Mutations in a nanobody designed against PqqD

The target was coenzyme PQQ synthesis protein D (PqqD) from Victivallales.

Target sequence: MKVNPEIILREEFDGSAFLFNPDDGQIFGLNPTAKFIWKSLARDETPEQILAGLAEHSASPLPPEAEKDLNDFLLQLQDKGYLSRN

Starting nanobody, numbered sequentially along the chain: QVQLQESGGGLVQPGGSLRLSCAASGFTLDDYLMSWVRQAPGEGREWVSYIFPGSDDTYYADSVKGRFTIARDNVKNTLYLLMDSLKSDDTAVYYCARLELSGDGRFTGGEFAVWGQGTQVTVSS

Here is the predicted structure of the unmutated complex.
């Protein structure tokens, strides 16, 4: 999986961010957890590494469905063209 | 209750100007990314402009850049689209929309999920 290099990450003061495609105006809001996931993907981390990083940086324990929710989120990014398939 | 209501559309000649309004209730505009989106007859929705929360940072589609201005009035909780130098290609229903940071939980991103009913802009000679 590779992040689409055309996508611009815009970080906000409250810890959220936006993914923005300047070619077609596509935009996607990221809460702070989703921003962490995006940055981890930009570093070529695996879903397992991302889950471990989420657990380390979270103030609360991850829920039992965390791996499924992550995989669903990654599919959403792929479907929208933010993330390539491999 | 969260609501968006557009107004200010109408019939205008090419080269004319209009100001669209989007009155928001049930939430503070400045807390959300807000957008204008338009839909011409028989076409899909086309984004027009964004304004980012907590700032005056704005972005425009190439087709309207330099002619349209998005603005937010936090006192009136109203979003505006100031349209100048209107062309026939600008004929469309114009919607305002709010980005939702929502979904199944902590790993989902946001999408535009709150929309107004739209206001018709017709540019005709």
């Amino acid at each position: 999986m590779k992040v689409n290099p055309e996508i611009i990450l815009r970080e906000e003061f409250d810890g959220s961010a936006f993914l923005f495609n300047p070619d077609d105006g596509q935009i996607f809001g990221l809460n702070p957890t989703a921003k962490f996931i995006w940055k981890s993907l930009a570093r070529d981390e695996t879903p397992e590494q991302i889950l471990a990083g989420l657990a380390e940086h979270s103030a609360s324990p991850l829920p039992p469905e965390a791996e499924k929710d992550l995989n669903d989120f990654l599919l959403q990014l792929q479907d929208k063209g933010y993330l390539s398939r491999n | 209750q969260v609501q968006l209501q557009e107004s200010g559309g109408g019939l205008v000649q090419p080269g004319g100007s209009l100001r669209l309004s989007c009155a928001a209730s049930g939430f503070t505009l400045d807390d959300y990314l807000m957008s204008w989106v338009r839909q011409a007859p028989g076409e899909g929705r086309e984004w027009v402009s964004y304004i980012f929360p907590g700032s005056d940072d704005t972005y425009y589609a190439d087709s309207v850049k330099g002619r349209f201005t998005i603005a937010r009035d936090n006192v009136k909780n109203t979003l505006y689209l100031l349209m100048d130098s209107l062309k026939s290609d600008d004929t469309a229903v114009y919607y305002c929309a709010r980005l939702e940071l929502s979904g199944d939980g902590r790993f989902t991103g946001g999408e535009f999920a709150v929309w107004g009913q739209g206001t018709q802009v017709t540019v005709s000679s």

All structures and effects described here were predicted by computation, and none was checked by experiment.

1. R106F, in the nanobody's CDR3, left computed binding about the same. The starting design had no reliably placed binding mode, so the arginine's contacts were unknown. The new phenylalanine lay against target T33, L62 and P63, a plausible setting for a nonpolar ring, but it brought no net benefit. The starting design remained the incumbent.

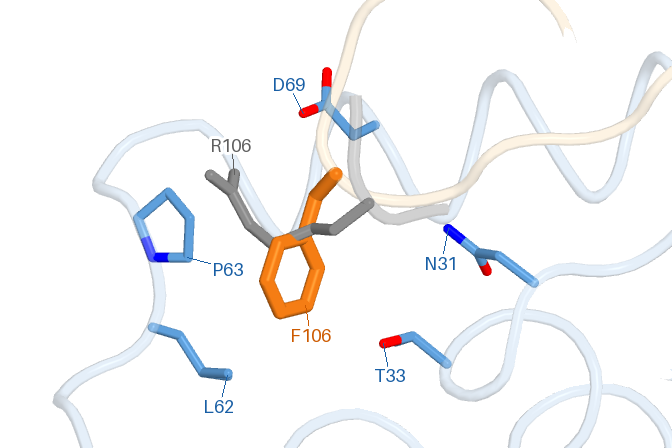
R106F is shown with the old side chain in gray, the new one in orange, and target N31, T33, L62, P63 and D69 in blue. Each close-up shows one of several predicted models, with close polar atoms joined by dashes; the description keeps to bonds found in a majority of the models.

2. G105N, F107V and G109A, all in CDR3, made no appreciable difference to the modelled interaction. Two glycines gained side chains and an aromatic ring gave way to a small branched group. Neither this design nor the incumbent could be placed reliably on the target, so contacts offered no explanation. The mutations were dropped.

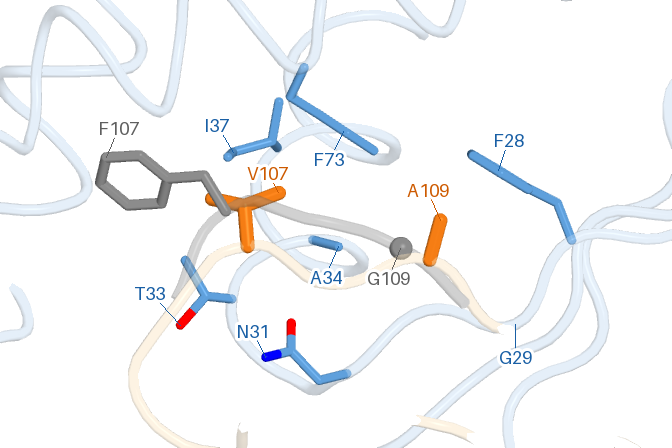
F107V and G109A are shown near target F28, G29, T33, I37 and F73.

3. With L33K in CDR1, the nanobody was predicted to bind more weakly. A positive charge may have been poorly tolerated in place of the nonpolar leucine, but neither design gave a dependable complex in which to check this. L33 stayed.

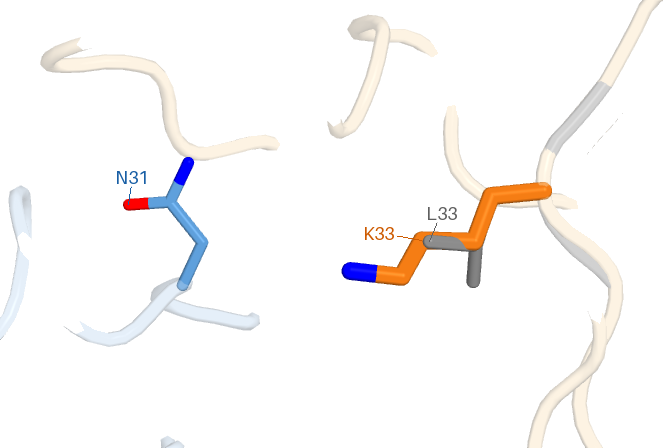
L33K is shown near target N31, with the old binder laid onto the new pose.

4. G54R, in CDR2, raised computed binding. The nanobody now took up a defined position, with R54 resting against target F13. Arginine's long chain and flat charged tip can both lie on an aromatic ring, which may have helped to settle the complex. This design became the incumbent.

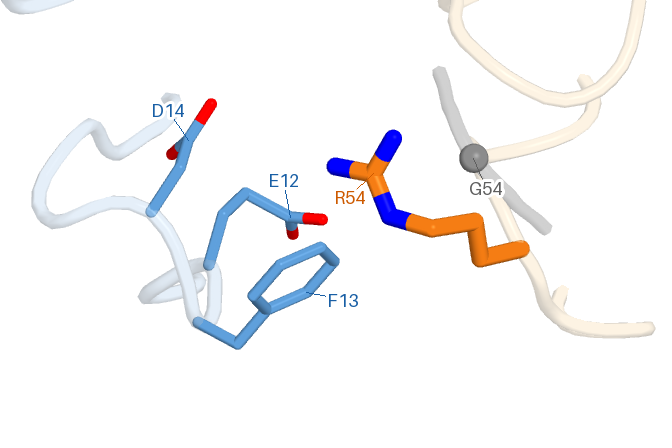
G54R is shown with target E12, F13 and D14.

5. R106Y, in CDR3, left the modelled interaction essentially unchanged. R106 had touched target P63, made a backbone hydrogen bond to N31 and formed a salt bridge with D69. The tyrosine instead lay against T33, L62 and P63 and made a backbone hydrogen bond to D69, while binder E111 gained contact with target K80. New packing apparently offset the lost charge pair, and the incumbent stood.

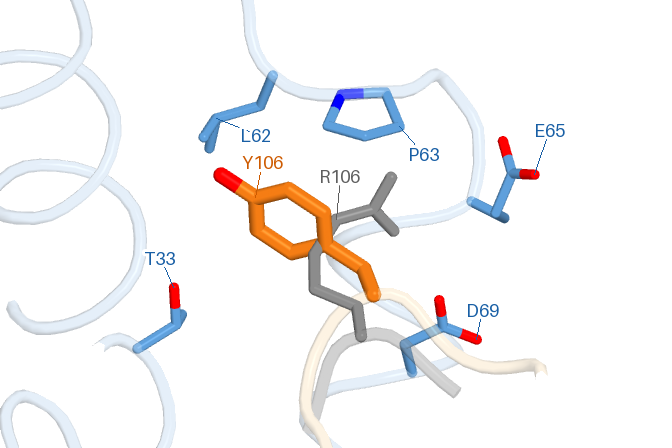
R106Y is shown with target T33, L62, P63, E65 and D69.

6. F52I and Y59G in CDR2, combined with L101F in CDR3, made the modelled interaction much weaker. In the incumbent, F52 had met target R10, F18 and I27, Y59 had met target F20, and L101 had covered target G29. The new design had no dependable placement. Removing two rings probably cost packing, and the larger residue at 101 may have crowded the target backbone, but these effects could not be separated. None of the mutations was kept.

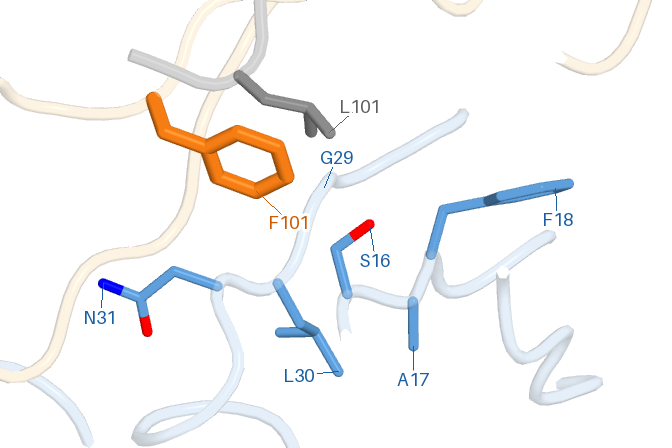
L101F is shown near target F18, G29, L30 and N31.

7. Combining F52Y in CDR2 with R106H and T108N in CDR3 sent computed binding sharply down, and the complex was no longer well defined. Tyrosine added a hydroxyl where F52 had fitted against target R10, F18 and I27. Histidine was unlikely to preserve the salt bridge to target D69, while T108 had only grazed target G29 and N31. No single mutation could be blamed, and the design was set aside.

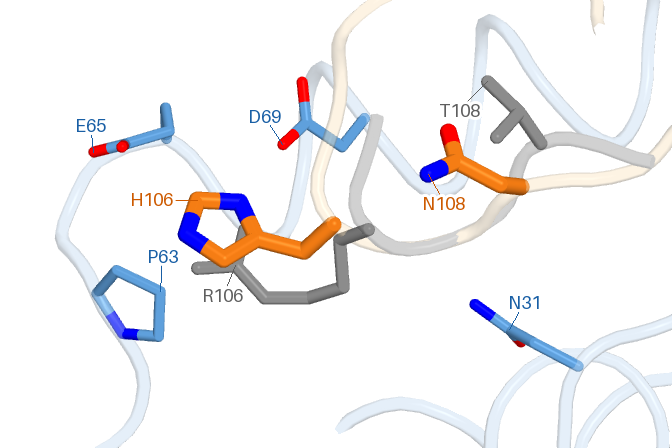
R106H and T108N are shown with target N31, P63, E65 and D69.

8. A design carrying F52K, P53F and R106N was predicted to bind far more weakly and was discarded. Binder F52 and P53 had both rested on target F18, and R106 had paired with target D69; afterwards no contacts could be assigned. Charge on a largely nonpolar patch, close to positive target R10, was one plausible cause, and a reshaped CDR2 was another. Every design that replaced F52 fared badly, although each also carried other mutations.

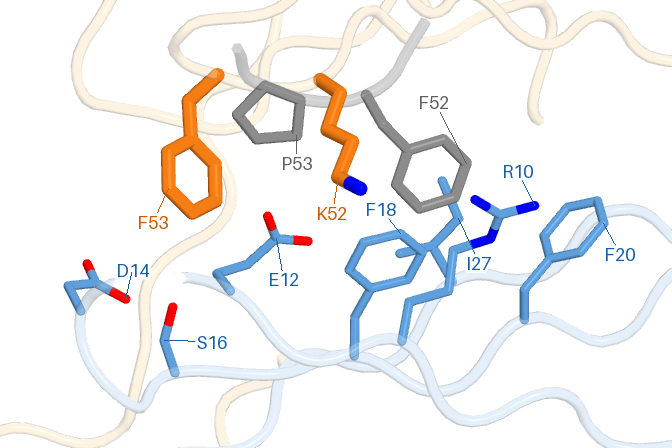
F52K and P53F are shown near target R10, F18, F20 and I27.

9. P53K in CDR2, with G105L and G109Y in CDR3, weakened the modelled interaction and left the nanobody's position uncertain. P53 had lain on target F18, whereas G105 had brushed target N31 and G109 had brushed target F28 and G29. The proline's packing may have been missed, or the bulky replacements may have distorted a loop that needed glycine. The incumbent was retained.

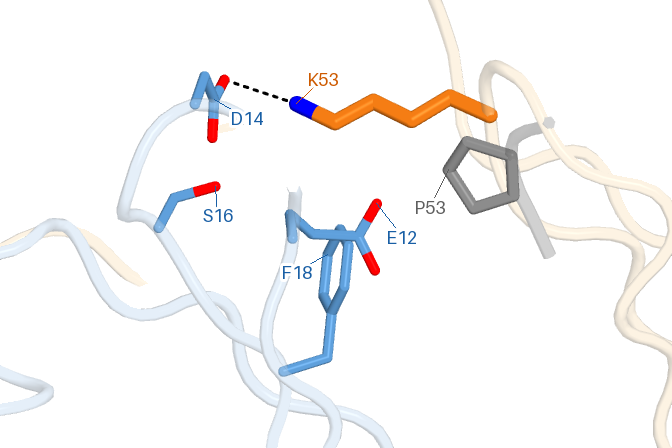
P53K is shown with target E12, D14, S16 and F18.

10. S102P, in CDR3, made the modelled interaction much stronger. The serine had made no consistent contact, whereas the proline's backbone accepted a hydrogen bond from target N31. Binder F52, Y59 and L101 gained contacts with target F20, P22 and L30, respectively. The R106 salt bridge to target D69 disappeared, as did the contacts of binder Y50 and F107 with target F20 and F73. Proline restricts backbone rotation, so it probably held CDR3 in a shape that seated the whole nanobody better. This design became the incumbent.

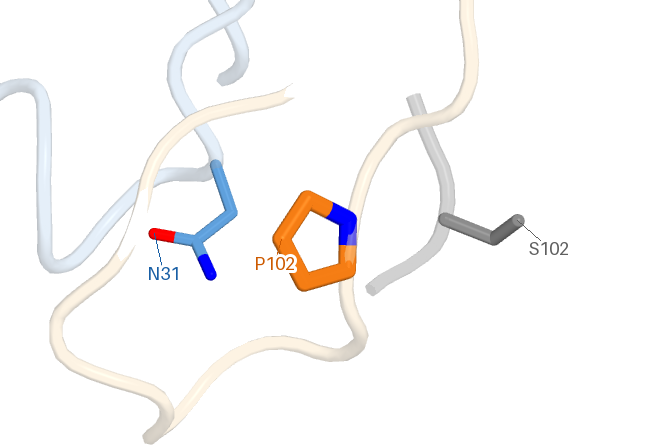
S102P is shown beside target N31.

11. With L33H in CDR1 and G105Y and T108I in CDR3, computed binding fell steeply, and no reliable complex remained. L33 had packed against target F18 and I27, and the G105 backbone had hydrogen-bonded to target T33. T108 had only skimmed target N31, A34, F73 and Q76. Polar histidine may have suited the nonpolar patch poorly, as lysine may have earlier, and tyrosine may have disturbed the loop. All three mutations were dropped.

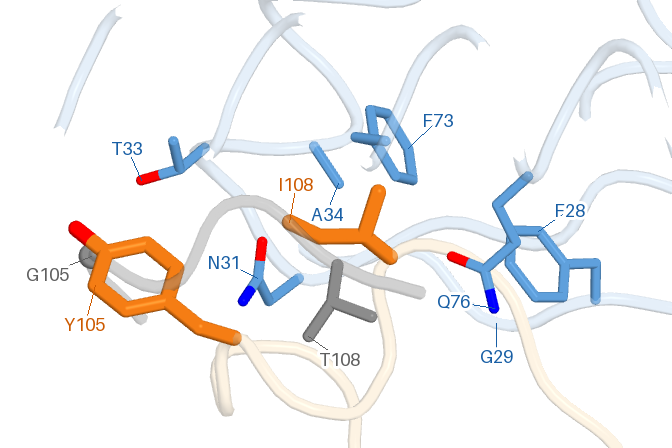
T108I and G105Y are shown near target N31, T33, F73 and Q76, with the variant laid onto the earlier design's pose.

12. With L33F in CDR1 and L99Y and R106K in CDR3, the nanobody was predicted to bind more tightly. Both new rings kept the leucines' contacts with target F18 and I27, and Y99 also reached target G29 and hydrogen-bonded to its backbone. K106 preserved the backbone bond to target N31, and binder F107 regained target F73. Fuller coverage of the nonpolar patch and the added hydrogen bond were likely contributors, though no mutation was tested alone. All three entered the new incumbent.

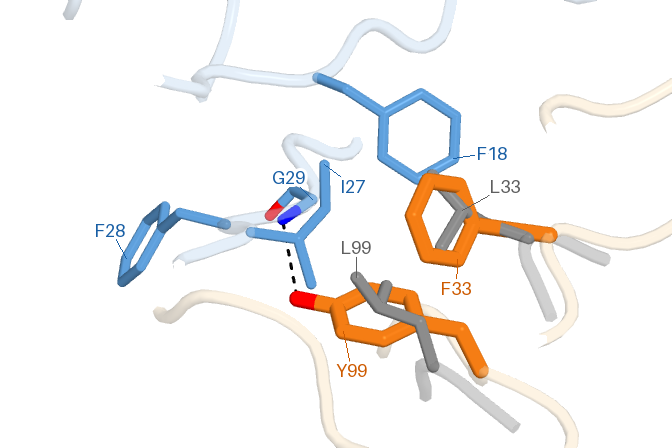
L99Y and L33F are shown with target F18, I27, F28 and G29.

13. T108I, now made alone in CDR3, lowered computed binding. In this incumbent T108 hydrogen-bonded to target Q76, whereas isoleucine made only glancing contact with N31, F73 and Q76. Both side chains are branched, but isoleucine lacks a hydroxyl, so it seemed to give up a polar bond for little packing. T108 stayed.

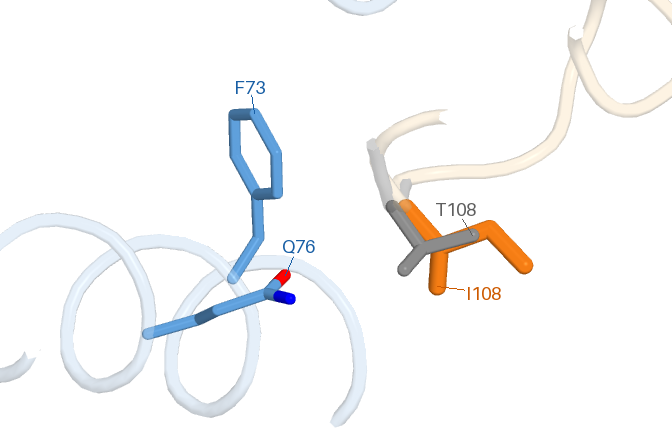
T108I is shown with target F73 and Q76.

14. G110T, also in CDR3, greatly weakened the modelled interaction. G110 had been joined to target G29 by a hydrogen bond between the two backbones, and the mutant could not be placed with confidence. Such a close approach probably left no room for a branched side chain, or required backbone angles that favor glycine. G110 was kept.

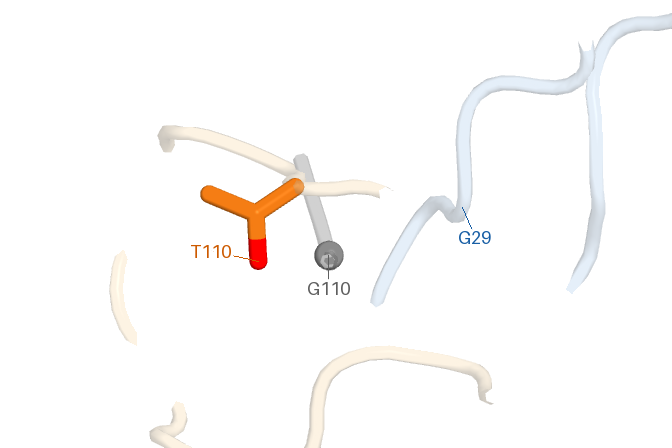
G110T is shown beside target G29.

15. The design with D57L in CDR2 was predicted to bind more weakly. The aspartate had formed a salt bridge with target R10, against which leucine could only pack. Binder S55 also lost its hydrogen bond to R10, and binder Y59 lost contact with target P22. Binder W47 gained a hydrogen bond to the target D24 backbone, and binder Y50 and P53 met target F20 and E12. These gains apparently did not replace the polar interactions with R10, so D57 was retained.

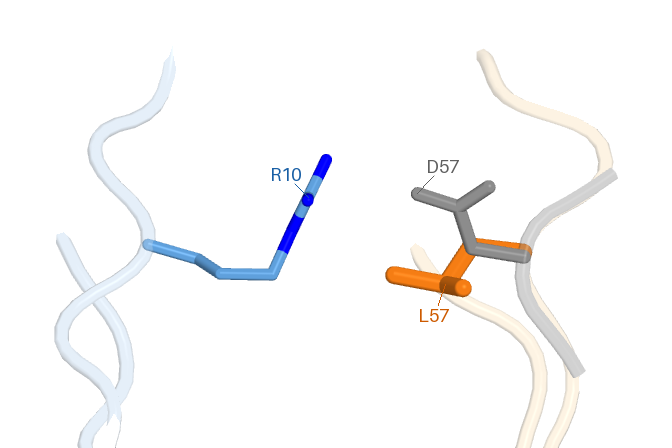
D57L is shown beside target R10.

16. S55D in CDR2, together with F107V and G110Q in CDR3, drove computed binding far down and left no trustworthy complex. S55 had hydrogen-bonded to target R10, and F107 had nestled among target T33, I37, L54, A66, D69, L70 and F73. Valine was probably too small for that pocket. However, G110 had bonded to the target G29 backbone, and design 14 suggested that replacing it might alone explain the loss. The incumbent stood.

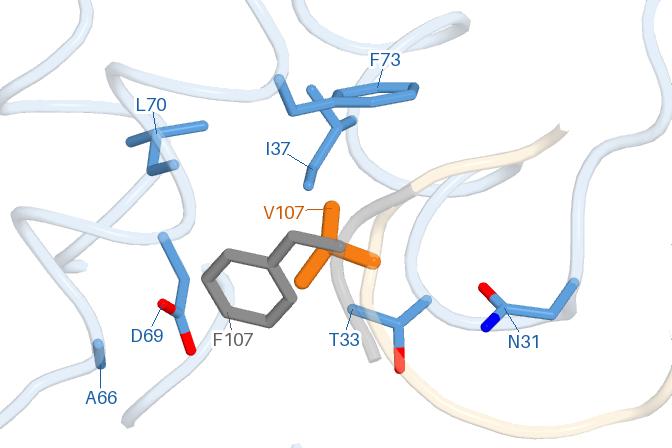
F107V is shown among target T33, I37, A66, D69, L70 and F73.

The best design overall was design 12, carrying L33F, G54R, L99Y, S102P and R106K. It was predicted to bind far more tightly than the starting nanobody, and its interface was modelled with moderate confidence.

Final sequence: QVQLQESGGGLVQPGGSLRLSCAASGFTLDDYFMSWVRQAPGEGREWVSYIFPRSDDTYYADSVKGRFTIARDNVKNTLYLLMDSLKSDDTAVYYCARYELPGDGKFTGGEFAVWGQGTQVTVSS

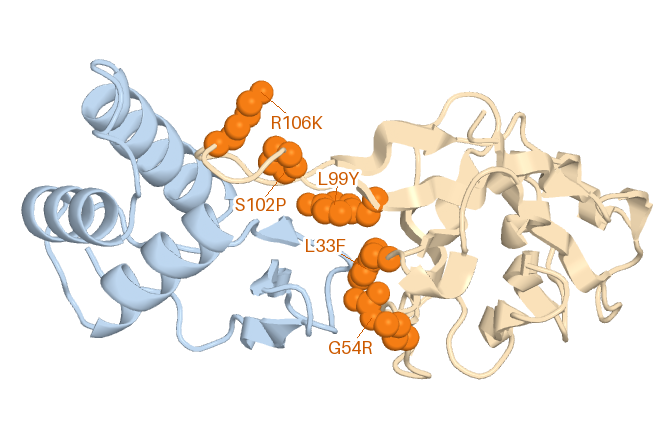
The final complex is shown with the target in pale blue, the binder in pale orange, and side chains that differ from the start as orange spheres.

The predictions favored a binder that covered target F18, F20 and I27 with aromatic side chains, supplied here by F33, F52, Y59, Y99 and F112, with P53 alongside. At the edge of this patch, target R10 was best served by an acidic residue at binder position 57, supported by the S55 hydroxyl. Arginine at binder position 54 helped when introduced, although the final contacts did not explain its value.

In CDR3, the predictions favored proline at 102, glycine at 110 against target G29, and a hydrogen-bonding threonine at 108 for target Q76. Binder residues 103 to 106 bonded to target N31 and T33, largely through their backbones, and the large ring of F107 occupied the pocket around target I37, L70 and F73. Position 106 tolerated several side chains. The clearest changes to avoid were lysine at 33, a branched side chain at 110, and nonpolar replacements at 57 or 108. Replacing F52 or P53, or enlarging G105, also appeared risky, though that evidence came only from combined mutations.